Nanobody mutations against an alphaproteobacterial helix-turn-helix regulator

The target was a helix-turn-helix transcriptional regulator from Alphaproteobacteria, possibly a single domain of it.

Target sequence: MELTQELCKAARGLKQWSVKELAEASGLSVDTLRSFESGRTKRLSVGNQNAAVTAFEAAGIEFIPENGGGAGVRFSERGVDGQ

Starting nanobody, numbered sequentially along the chain: EVQLLESGGGLVQAGDSLRLSCAASGRTSRLNGMGWFRQAPGKEREFVAAILLYKGKTYYADSVKGRFTISRDNAKNTVYLQMNSLKPEDTAIYYCAAMLLAIANGKIVKVYPKYWGQGTQVTVSS

All structures and binding effects described here were computed, and none were measured.

Trial 1, R30S/Y54F, was predicted to bind worse than the starting design. In CDR1, R30 had formed a salt bridge with target E21 and hydrogen-bonded to the backbone of target Q16. Serine kept only a main-chain hydrogen bond to target W17. In CDR2, F54 still lay against target A59 and G60, but it lacked the hydroxyl and lost the hydrogen bond to target K15 and the contact with D81. Either mutation could have been responsible.

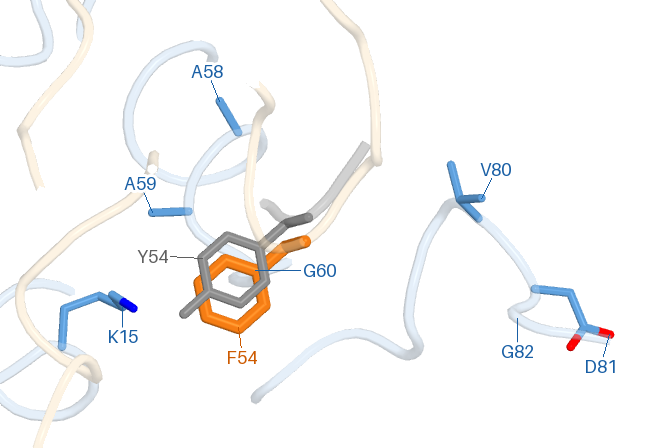
Y54F near target K15, A59, G60 and D81, with the old side chain in gray, the new one in orange and target residues in blue. These views use one predicted model apiece and draw its polar contacts as dashes; the text counts only contacts that most of the models share.

In trial 2, S29F/R30S/Y54H caused a large decrease in predicted affinity. The variant could not be placed reliably on the target, so its contacts were unknown. It changed the CDR1 residue whose backbone bonded to target K15, removed the charge facing target E21 and shrank the ring beside target A59 and G60, all at once.

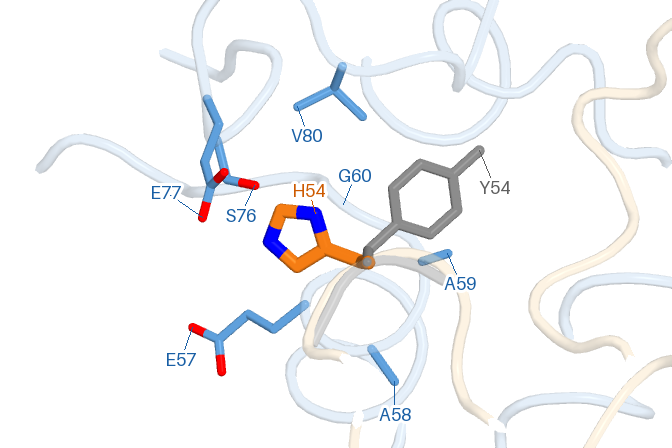
Y54H overlaid on the earlier design's pose, near target A58, A59 and G60.

Trial 3 tested R30G/K55S, which was predicted to be very damaging and gave no dependable binding mode. Glycine removed the side chain that had paired with target E21, while serine shortened the CDR2 lysine that had rested against target E57 and A58. Losing both positive charges near acidic residues may have contributed.

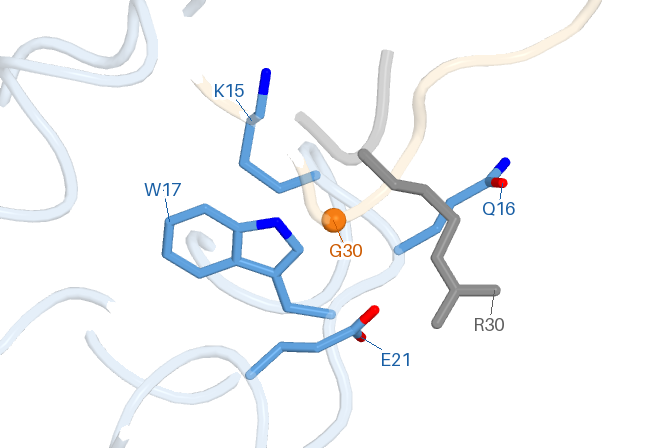
R30G overlaid on the earlier design's pose, near target Q16, W17 and E21.

Y112F, in trial 4, was predicted to be tolerated, with essentially no change in affinity. Both rings at this CDR3 position leaned against target E24, suggesting that the hydroxyl added little. The starting design remained the running best.

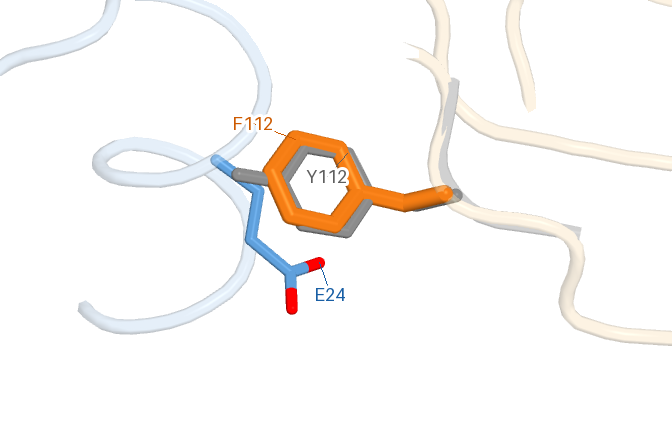
Y112F beside target E24.

Trial 5, S29F/Y112F, was predicted to bind better and became the running best. S29 had offered only a backbone hydrogen bond to target K15. F29 kept it and also nestled against target L14, K15, Q16 and F75, a patch whose nonpolar parts suit an aromatic ring. F112 still touched target E24. Since Y112F alone had been neutral, the gain probably came from F29.

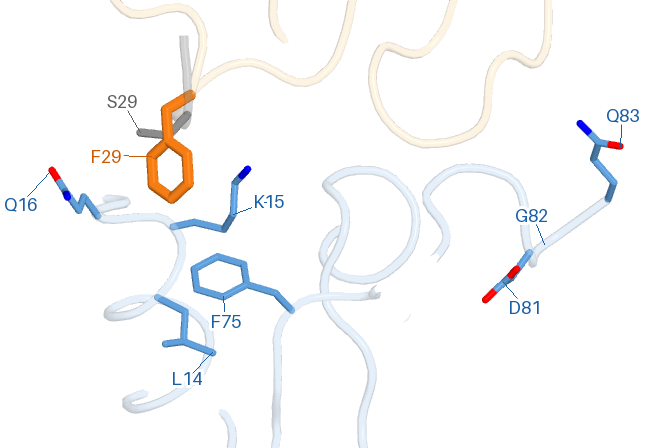
S29F among target L14, K15, Q16 and F75.

With F29S/Y54H/F112Y in trial 6, predicted affinity decreased sharply from the running best. Restoring serine gave up the ring's contacts around target L14 and F75, while Y112 met target E24 as before. H54 touched target G60 but lost A59 and the hydrogen bond to K15. The changes at binder positions 29 and 54 were the likely causes.

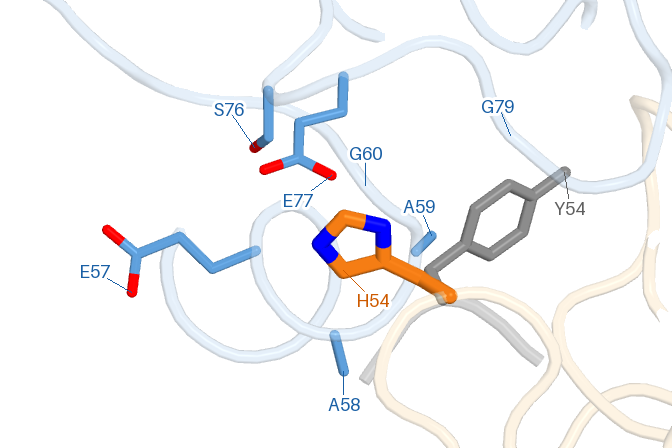
Y54H near target A58, A59 and G60.

Trial 7, N32R/A102G/F112L, was predicted to bind far worse, and its position on the target was uncertain. N32 in CDR1 had sat against target A59, A102 in CDR3 had grazed target E24 and A25, and F112 had covered E24. A long arginine may have fitted poorly where asparagine had been, but none of these mutations was tested separately.

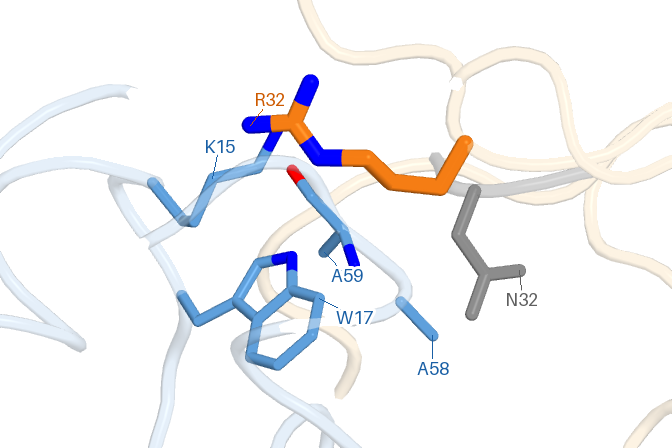
N32R overlaid on the earlier design's pose, near target K15, W17 and A59.

R30P/Y54E/A102L, in trial 8, was predicted to be severely damaging, with no trustworthy complex to inspect. Proline removed the charge facing target E21 and would have constrained the CDR1 backbone. Glutamate replaced the ring over target A59 and G60 with a negative charge, and leucine added bulk near target A25. Their individual effects could not be told apart.

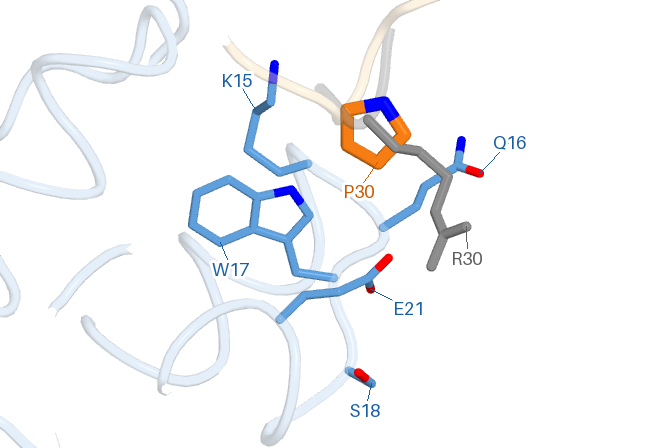
R30P overlaid on the earlier design's pose, near target Q16, W17 and E21.

In trial 9, L52I decreased predicted affinity. Leucine and isoleucine at this CDR2 position both made only slight contact with target A58, so the contacts did not explain the result. Branching closer to the backbone might have suited the loop less well.

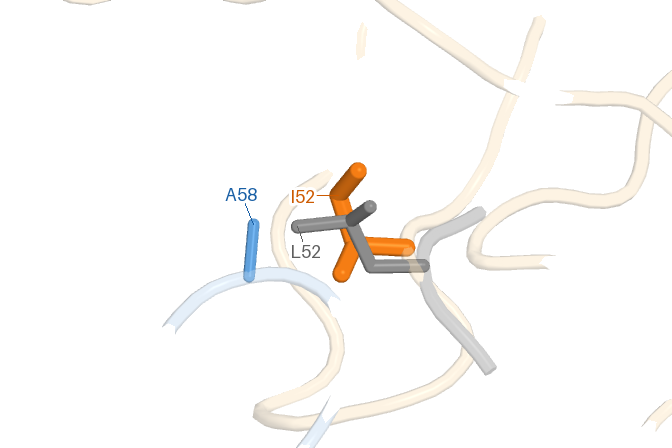
L52I beside target A58.

Trial 10, R30K, left predicted affinity about the same and was not carried forward. Lysine preserved the salt bridge with target E21 and the hydrogen bonds to target Q16 and W17, although it leaned on W17 where arginine had leaned on Q16. A long, positive side chain seemed to matter more than arginine specifically.

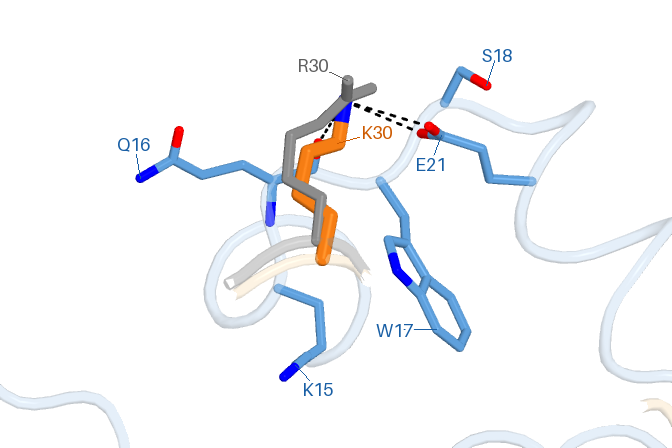
R30K near target Q16, W17 and E21.

The F29E/L52I variant of trial 11 was predicted to bind much worse. E29 retained the backbone hydrogen bond to target K15 but lost the ring's contacts with target L14, K15, Q16 and F75. I52 sat against target A58. The decrease exceeded that for L52I alone, suggesting that a charged glutamate was a poor substitute on this partly nonpolar patch.

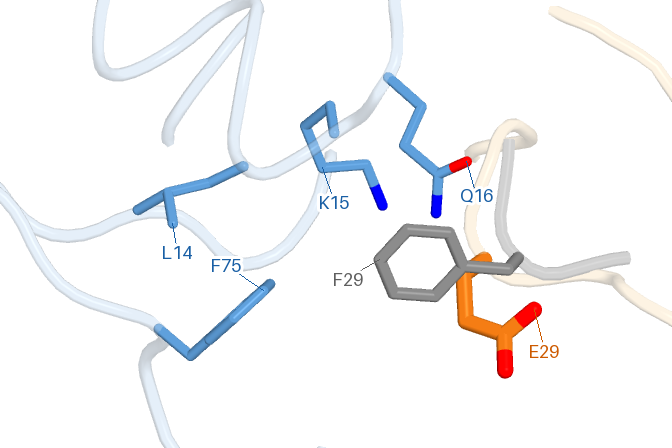
F29E near target L14, K15, Q16 and F75.

Trial 12 made Y54H alone, and it was predicted to be damaging. Histidine stayed on target G60 and picked up E77, but lost the contact with A59 and the hydrogen bond to K15. The smaller, more polar ring apparently could not span the surface that tyrosine had covered.

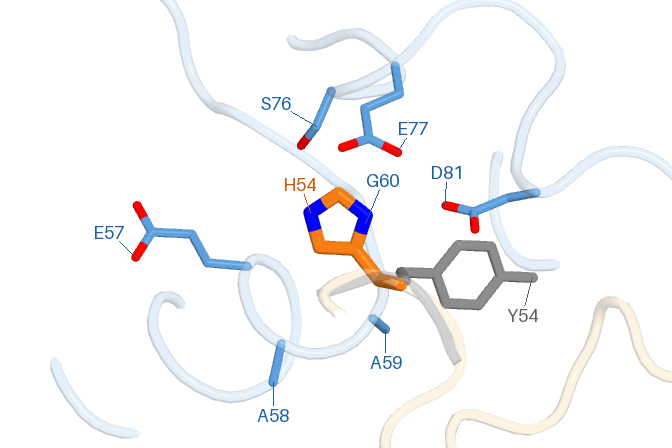
Y54H near target A59, G60 and E77.

For Y54S, in trial 13, predicted affinity decreased steeply, and no reliable binding mode emerged. Serine kept a hydroxyl but had neither the reach toward target K15 nor a flat face for target A59 and G60. That it fared worse than histidine suggested that the ring itself mattered.

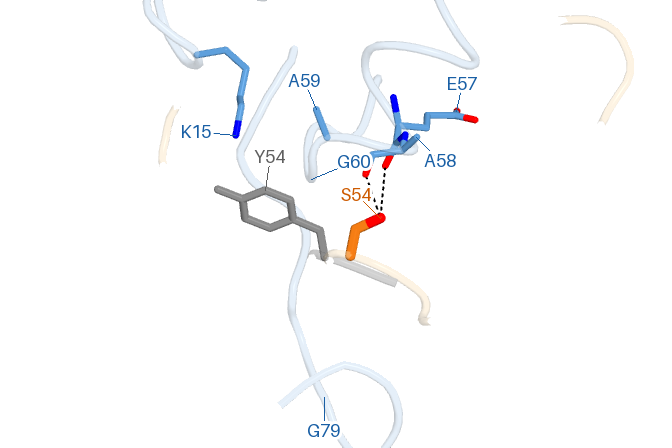
Y54S near target K15, A59 and G60.

Trial 14, Y54T/F112R, was predicted to bind far worse and could not be positioned with confidence. Threonine, like serine, removed the ring over target A59 and G60, which may have been enough to explain the result. Arginine could in principle have paired with target E24, but its own effect remained unknown.

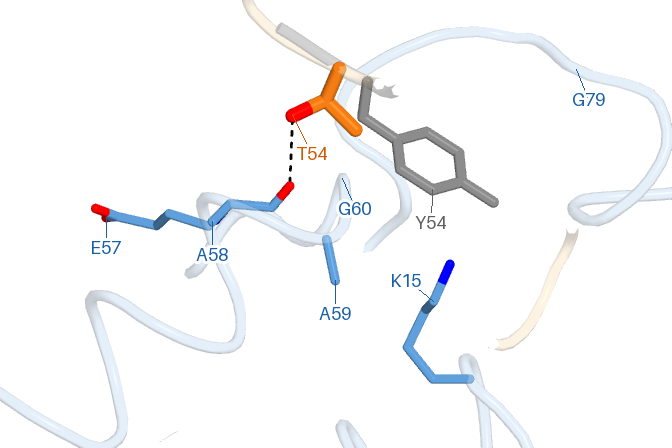
Y54T near target K15, A59 and G60.

In trial 15, A102L was predicted to be advantageous, and it joined F29 and F112 in the running best. Alanine had only brushed target E24 and A25, whereas leucine reached target S26 and G27 at the end of that helix. The added nonpolar coverage apparently outweighed F29's loss of contact with target L14 and F75. This also pointed to R30P or Y54E as the problem in trial 8.

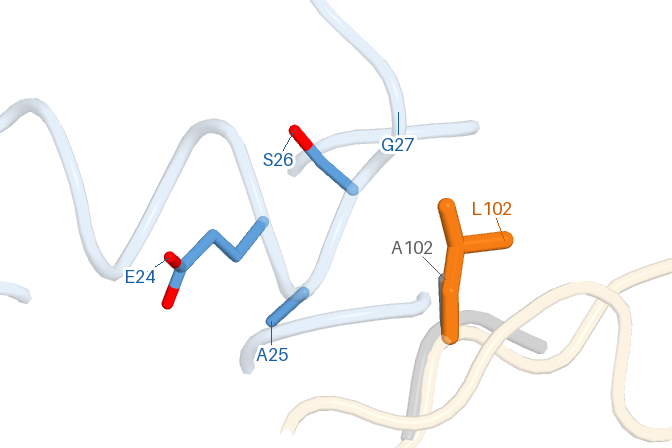
A102L near target E24, A25, S26 and G27.

Trial 16 combined L52R/L100I and was predicted to bind worse than the running best. R52, like leucine, scarcely met target A58. In CDR3, L100 had rested against target W17 and E21, but I100 contacted E24 and A25 instead. Elsewhere, binder N32 left target A59, and binder Y54 traded its hydrogen bond to target K15 for contact with A58. A new salt bridge from binder K55 to target E77 evidently did not compensate. Neither mutation was isolated.

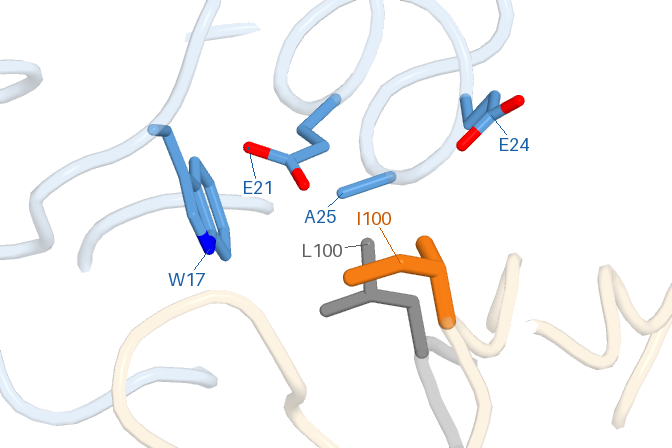
L100I near target W17, E21, E24 and A25.

R30S alone, in trial 17, decreased predicted affinity. Serine kept the main-chain hydrogen bond to target W17 but lost the salt bridge with E21 and the interactions with Q16. Together with the tolerated lysine, this supported a need for length and positive charge at binder position 30.

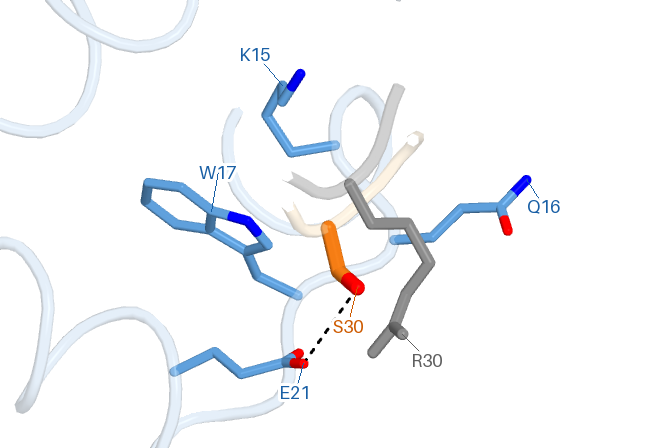
R30S near target Q16, W17 and E21.

Trial 18, R27N/L31Q/K55N, was predicted to bind better and became the running best. In CDR1, neither R27 nor N27 contacted the target consistently, and both L31 and Q31 only skimmed target K15. N55 gave up the lysine's contact with target E57. The nanobody shifted, so that F29 regained target L14 and F75, and L52 settled against target A58. Meanwhile, R30 stopped leaning on target Q16, and Y54 lost target V80 and its hydrogen bond to K15. The gain may have come from this repositioning, but no single mutation could be credited.

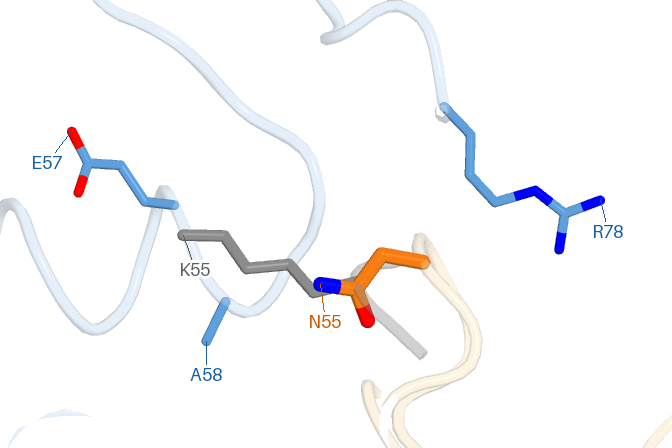
K55N near target E57, A58 and R78.

The best design overall carried R27N/S29F/L31Q/K55N/A102L/Y112F. It was predicted to bind far better than the starting design, with a confidently modelled interface.

Final sequence: EVQLLESGGGLVQAGDSLRLSCAASGNTFRQNGMGWFRQAPGKEREFVAAILLYNGKTYYADSVKGRFTISRDNAKNTVYLQMNSLKPEDTAIYYCAAMLLLIANGKIVKVFPKYWGQGTQVTVSS

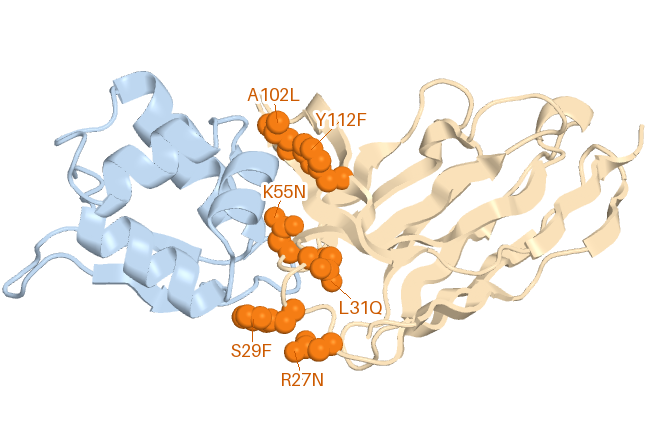
The final complex, with the target in pale blue, the nanobody in pale orange and side chains that differ from the start as orange spheres.

In CDR1, the predictions favored phenylalanine at binder position 29, against target L14, K15, Q16 and F75, and arginine or lysine at position 30, to pair with target E21 and bond to the Q16 backbone. In CDR2, they favored tyrosine at position 54, lying across target E57 through G60. Its hydrogen bond went to the E57 backbone in the final design, so the bond to K15 appeared dispensable. In CDR3, they favored leucine at position 102, over target A25 through G27, and either phenylalanine or tyrosine at position 112, against target E24.

The best design also retained N32 against target A59, L52 against A58, L100 against W17 and E21, and a salt bridge from K114 to target E24, although K114 was never varied. Framework R72 ended up near the like-charged target R78, a possible liability that went untested.

The predictions argued against serine or glutamate at binder position 29, a short uncharged side chain at 30, isoleucine at 52, and histidine or a small polar residue at 54. Overall, they favored aromatic and leucine side chains covering the target's nonpolar patches, together with a long positive side chain reaching target E21.